The target is a DUF1064 domain-containing protein from Alphaproteobacteria, or possibly one domain of it.

Target sequence: MTQQRMSAAEYRAGKSKIEKPRKFRNEPIVVDGRRYASKREAAYCEELIQLEKAGRIGGLELQKRFPLLGPTGEVICVYVADAAFFDHEQGRLRVIDVKGAPETEAFKLKRKMMRVLKGIEVEVVR

The binder is an antibody Fv with a heavy chain (HC) and a light chain (LC), numbered sequentially along each chain.

Starting design: VH: EVQLQQPGPVLVKPGASVRMSCKASGYTFTSHDMNWVKQSHGKSLEWIGIIFPRTGVTKYNQKFKGKATLTVDTSSSTAYMELNSLTSEDSAVYYCTRGLPGSLFTFAMEYWGQGTSVTVSS VL: DVVLTQTPLSLPVNIGDQASISCKSTKSLQSPMGRNLLDWYLQKPGQSPQLLIYLASKRASGVPDRFSGSGSGTDFTLKISRVEAEDLGVYYCFQSFDGLTFGSGTKLEIK

The site on the target takes in a helical stretch from A43 to A54, the loop at G55 and R56, and a strand and turn from F85 to G91. Initially, the LC lies against the helix while the HC reaches across all three parts. Every structure and change in binding here is a computed prediction, not a measurement. Each candidate is built on the best design so far and compared with it.

## Candidate 1: HC 54

Will the target be bound less tightly after R to K at HC position 54? No, tighter binding is predicted, and the mutation is kept.

In CDR-H2, the arginine hydrogen-bonds to the backbone of target Q90 and rests against Q90 and G91. Lysine keeps the positive charge but only grazes target residues 88 to 91. These thinner contacts don't explain the gain.

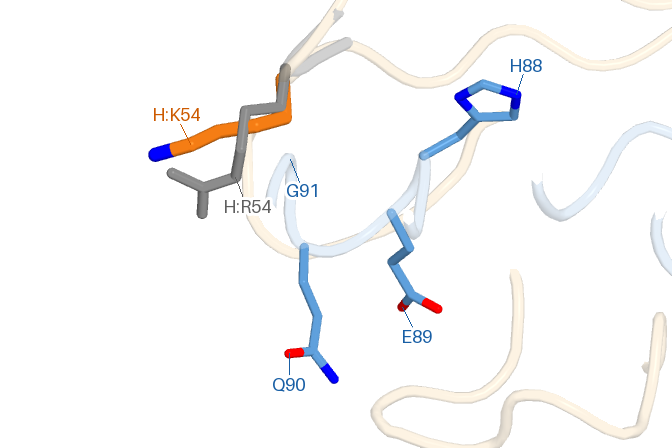
R to K at HC position 54 near target H88 to G91, with the old side chain gray, the new one orange and target residues blue. Here and below, any dashes link polar atoms that lie close in one sampled model; some don't hold up in repeat predictions, and the text doesn't count them.

## Candidate 2: HC 107

Might F to L at HC position 107 be expected to weaken binding? Yes, poorer binding is expected, so phenylalanine stays.

This CDR-H3 ring covers target A54 and R56, while leucine reaches only R56. A broad, flat side chain probably fills the space better, and a new backbone hydrogen bond from HC S103 to target R56 doesn't compensate.

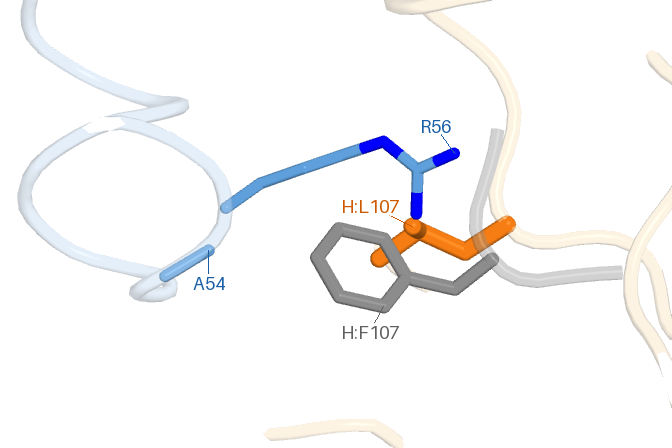
F to L at HC position 107, with target A54 and R56.

## Candidate 3: LC 32 and 33

Gain, loss or no change from P to F at LC position 32 with M to F at LC position 33? A large predicted loss, and neither is kept.

These CDR-L1 residues together cover target A43, Y44, E46 and E47, and the methionine's backbone hydrogen-bonds to E47. The phenylalanines retain only A43 from that set, with LC F32 turning to target I29, V31 and A42. HC L104 also leaves target F85. Two rings may be too bulky here, though we can't separate their effects.

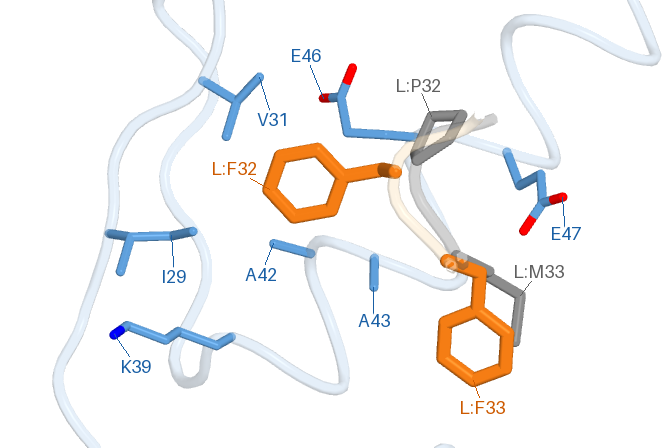
P to F at LC position 32 and M to F at LC position 33, with target residues including I29, A43 and E47.

## Candidate 4: HC 52 and 101

Is F to Y at HC position 52, with P to K at HC position 101, positive, negative or null for affinity? Positive, the prediction says, and both are carried forward.

In CDR-H2, tyrosine preserves the ring's packing against target R56, H88 and E89 and adds a hydrogen bond to the G55 backbone. In CDR-H3, a proline with no consistent contact becomes a lysine that brushes the oppositely charged target E89. Either mutation could help, or both.

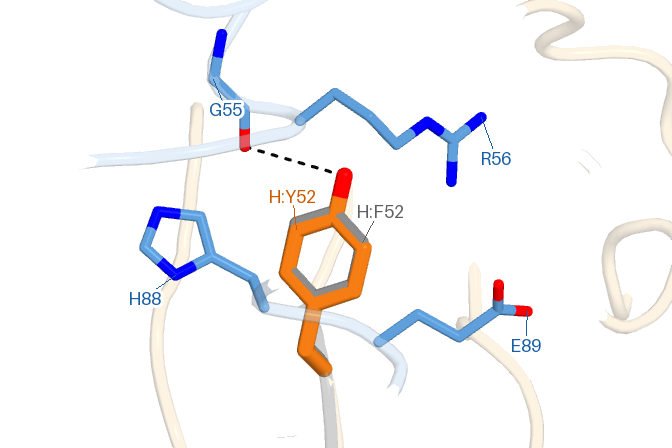
F to Y at HC position 52, with target G55, R56, H88 and E89.

## Candidate 5: LC 31

What does S to G at LC position 31 do to affinity? It lowers the predicted affinity, so serine stays.

The serine hydrogen-bonds to target E47, and a small hydroxyl is a natural partner for a carboxylate. Glycine has no side chain to offer and just skims target Q50. The missing bond is a likely cause.

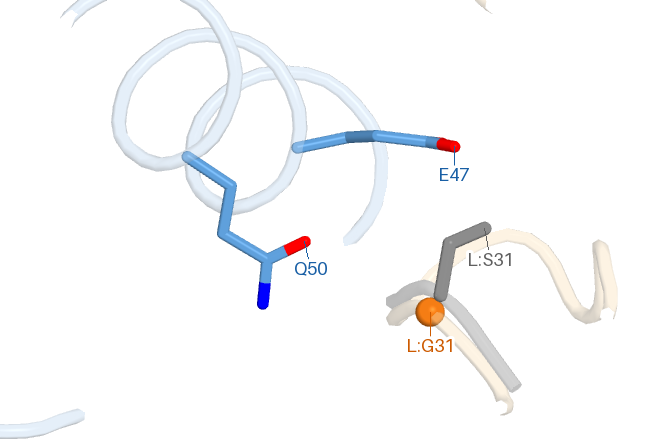
S to G at LC position 31, with target E47 and Q50.

## Candidate 6: HC 31 and LC 31

Will binding loosen after S to A at HC position 31 and S to V at LC position 31? Yes, it is predicted to, and both are dropped.

The CDR-H1 position hardly touches target E89 either way. On the LC, valine leans on target E47 without hydrogen-bonding, and the LC M33 backbone loses its bond to E47 too. That makes the valine the likelier cause, though it isn't tested alone.

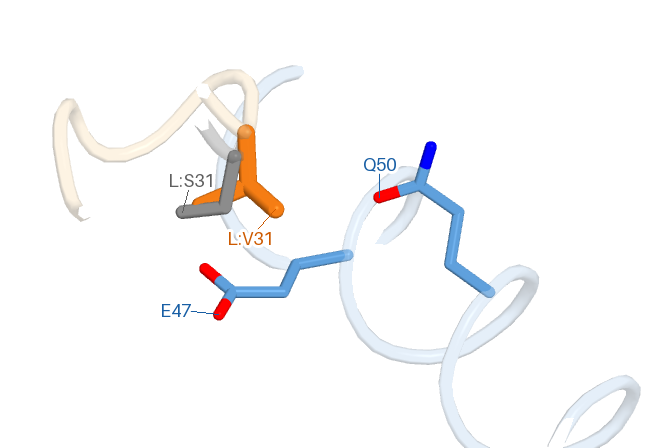
S to V at LC position 31, with target E47 and Q50.

## Candidate 7: HC 101

Should we expect poorer binding from K to H at HC position 101? No, binding should be similar, and lysine stays.

Both residues merely graze target E89. Histidine is mostly uncharged at neutral pH, so a full positive charge seems unnecessary here.

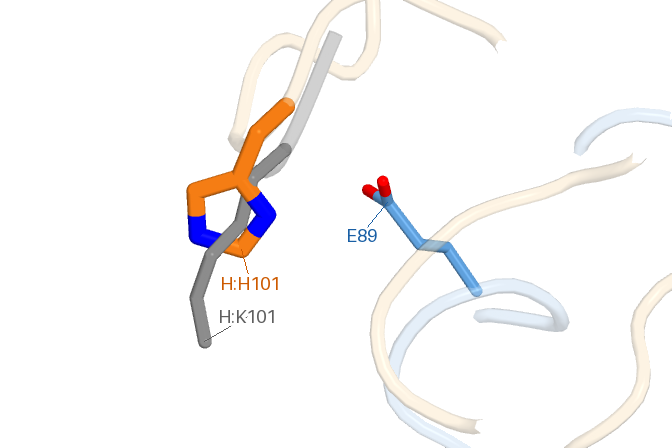
K to H at HC position 101, with target E89.

## Candidate 8: LC 37

Does L to Y at LC position 37 bring a gain, a loss or no change? Essentially no change is predicted, so leucine remains.

The CDR-L1 leucine only brushes target Q50, whereas tyrosine packs against E47 and hydrogen-bonds to it. HC F107 also gains target L51. However, HC Y52 loses its packing on target R56, and LC F97 its backbone bond to Q50. The changes may cancel.

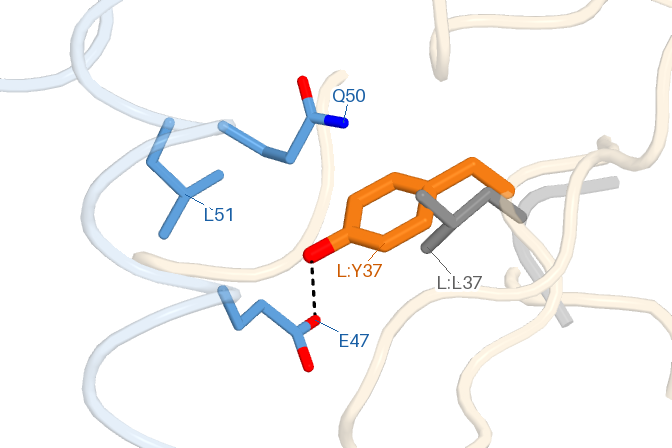
L to Y at LC position 37, with target E47, Q50 and L51.

## Candidate 9: LC 31 and 32

How does S to R at LC position 31, with P to A at LC position 32, rate for affinity? Most likely negative in the model, and the pair is discarded.

Arginine lies against target E47 and Q50 but, despite its charge, doesn't replace serine's hydrogen bond. Alanine keeps target A43 while losing proline's contacts with E46 and E47. Hydrogen bonds from HC Y52, LC M33 and LC F97 also disappear. Either mutation could be unsettling the fit.

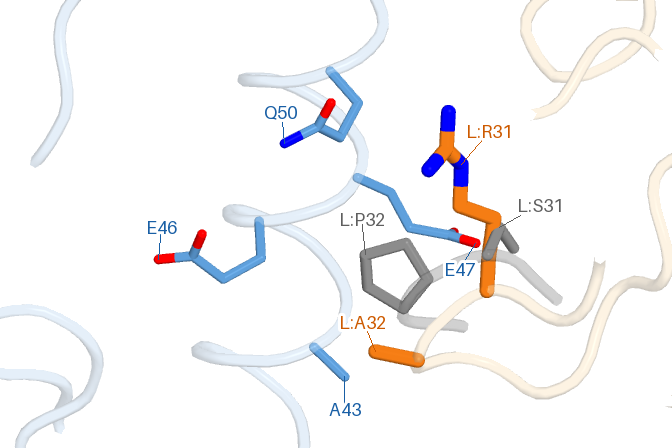
S to R at LC position 31 and P to A at LC position 32, with target A43, E46, E47 and Q50.

## Candidate 10: HC 30

What happens to affinity with T to S at HC position 30? The computed affinity stays about the same, and threonine is retained.

This CDR-H1 position scarcely reaches target E89 with either residue, so losing a methyl group probably matters little. HC K54 picks up packing against target Q90, without evident benefit.

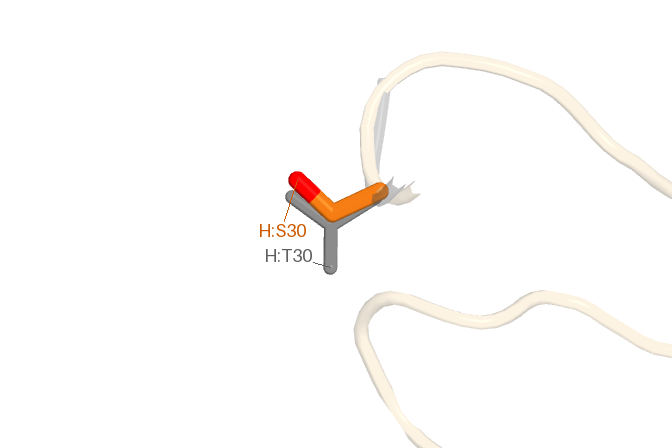
T to S at HC position 30, with no target residue close enough to draw.

## Candidate 11: HC 52

Will the target be held less tightly after Y to N at HC position 52? Yes, far less tightly by prediction, so tyrosine stays.

Asparagine still hydrogen-bonds to the target G55 backbone but loses the ring's packing against R56, H88 and E89. The binder shifts, gaining some contacts elsewhere while HC T55, V57 and K59 lose theirs with target F86, H88 and K53, respectively. The hydrogen bond apparently can't stand in for the ring.

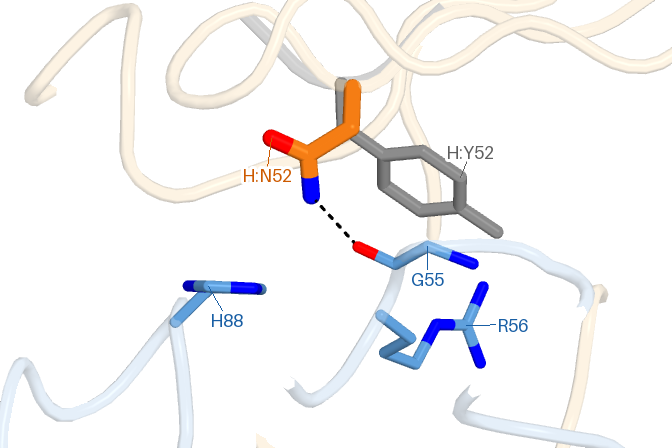
Y to N at HC position 52, with the old binder laid onto the new pose and target G55, R56 and H88 drawn.

## Candidate 12: HC 50 and LC 35

Might I to P at HC position 50, with R to L at LC position 35, bind more poorly? Yes, poorer binding is expected, and neither is adopted.

Neutral leucine removes the CDR-L1 arginine's salt bridge with target E47. Proline gives up a faint contact with target R56 and could distort the start of CDR-H2. HC Y52 also loses its bond to target G55, and LC F97 lets go of Q50. Both mutations are plausible causes.

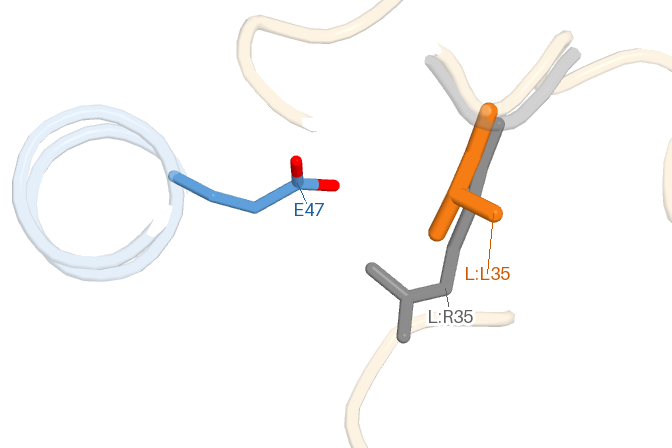
R to L at LC position 35, with target E47.

## Candidate 13: HC 52

Gain, loss or no change from Y to R at HC position 52? A large loss is predicted, and tyrosine stays.

The model can't place this variant reliably, so its contacts are unknown. A flexible, positive side chain may be a poor substitute for a ring lying against the positive target R56.

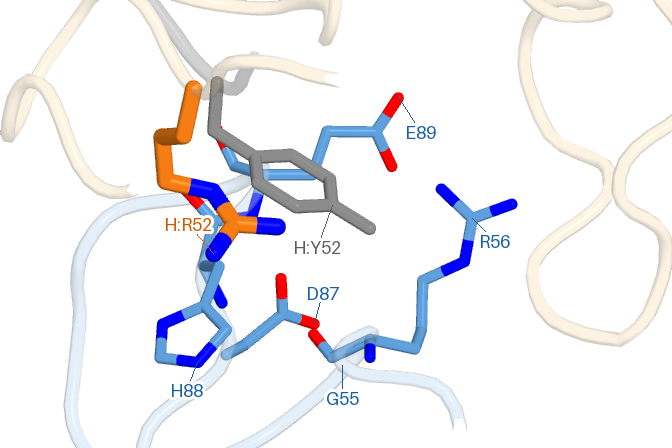
Y to R at HC position 52, with the variant laid onto the earlier design's pose near target G55, R56, H88 and E89.

## Candidate 14: HC 52

Is Y to L at HC position 52 positive, negative or null for affinity? Strongly negative, the prediction suggests, so it is set aside.

The pose is again too uncertain to read. Leucine is hydrophobic but lacks the flat face that tyrosine lays against target R56, H88 and E89, which may be what matters.

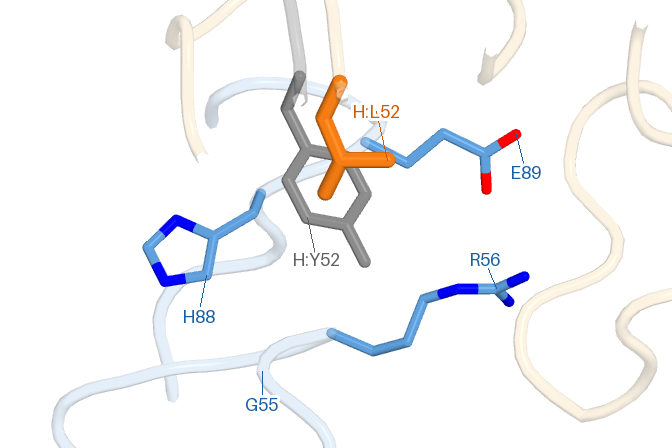
Y to L at HC position 52, with target G55, R56, H88 and E89.

## Candidate 15: HC 32 and 57

What do H to Y at HC position 32 and V to H at HC position 57 do to affinity? They leave it roughly unchanged in the model, and neither is kept.

The CDR-H1 position only grazes target E89 either way. In CDR-H2, histidine keeps valine's packing against target H88 and adds a hydrogen bond to it. HC Y52 meanwhile loses its bond to target G55, possibly an even trade.

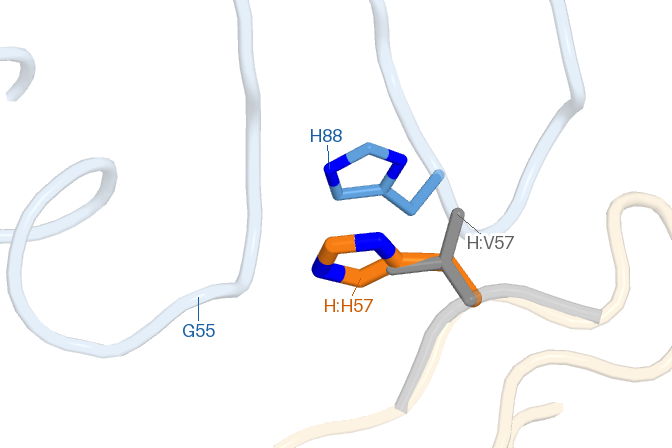
V to H at HC position 57, with target G55 and H88.

## Candidate 16: HC 52

Will binding be weaker after Y to I at HC position 52? Yes, much weaker binding is predicted, and tyrosine remains.

Isoleucine holds on to target H88 but loses G55, R56 and E89, and LC F97 parts from target Q50. New packing by HC K54 and T55 doesn't make up for it. As with asparagine, arginine and leucine, the missing aromatic ring is the likely problem.

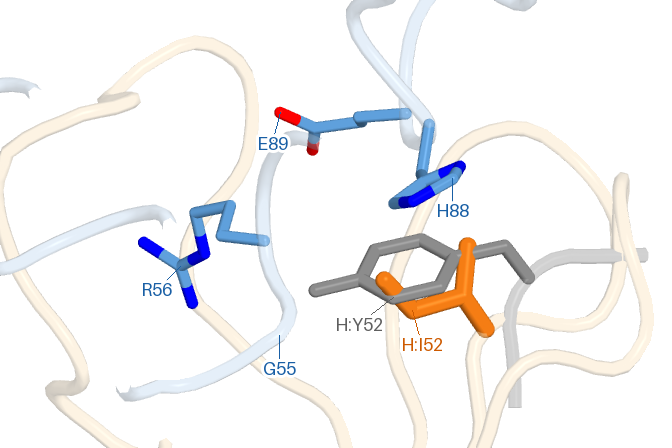
Y to I at HC position 52, with target G55, R56, H88 and E89.

## Candidate 17: LC 33

Might M to Y at LC position 33 be expected to bind more poorly? Yes, binding should be poorer, so methionine stays.

Tyrosine retains methionine's contacts with target A43, Y44 and E47 and adds a hydrogen bond to the R126 backbone. HC Y52 loses its bond to target G55, but that also happens in candidate 15 without a net cost. The contacts don't clearly explain this result.

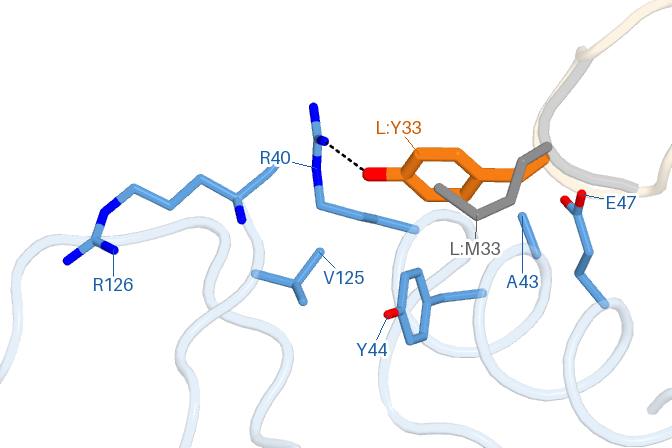
M to Y at LC position 33, with target residues including A43, Y44, E47 and R126.

## What this target wants

The best design overall is candidate 4, with R to K at HC position 54, F to Y at HC position 52 and P to K at HC position 101. It is predicted to bind far better than the starting design, with moderate confidence in the modelled interface.

Final design: VH: EVQLQQPGPVLVKPGASVRMSCKASGYTFTSHDMNWVKQSHGKSLEWIGIIYPKTGVTKYNQKFKGKATLTVDTSSSTAYMELNSLTSEDSAVYYCTRGLKGSLFTFAMEYWGQGTSVTVSS VL: DVVLTQTPLSLPVNIGDQASISCKSTKSLQSPMGRNLLDWYLQKPGQSPQLLIYLASKRASGVPDRFSGSGSGTDFTLKISRVEAEDLGVYYCFQSFDGLTFGSGTKLEIK

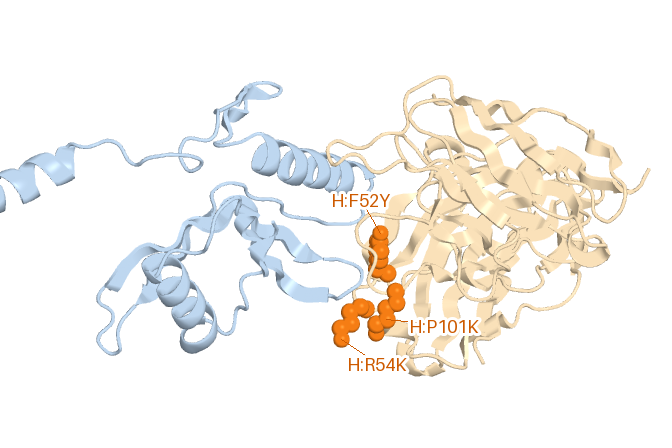
The whole final complex, with the target pale blue, the binder pale orange and side chains that differ from the start as orange spheres.

The predictions favor aromatic rings around target R56: above all at HC 52, where tyrosine also meets H88 and E89, and at HC 107, where phenylalanine spans A54 and R56. The salt bridge from HC D33 to target R56 and the packing of HC L104 and F105 against target L51 complete this region, though those residues were never varied.

At target E47, the favored arrangement is a small hydrogen-bonding serine at LC 31 and a positive arginine at LC 35, with compact proline and flexible methionine at LC 32 and 33 lying against the helix. The evidence for LC 32 and 35 comes only from paired mutations.

Near the target's 88 to 91 turn, lysine is favored over arginine at HC 54, while the substitutions tried at HC 30, 32, 57 and 101 in the improved design make little predicted difference. The predictions argue against removing the rings at HC 52 and 107, putting a ring at LC 33, or giving up the polar contacts to target E47. An extra hydrogen bond alone is no assurance of better predicted binding.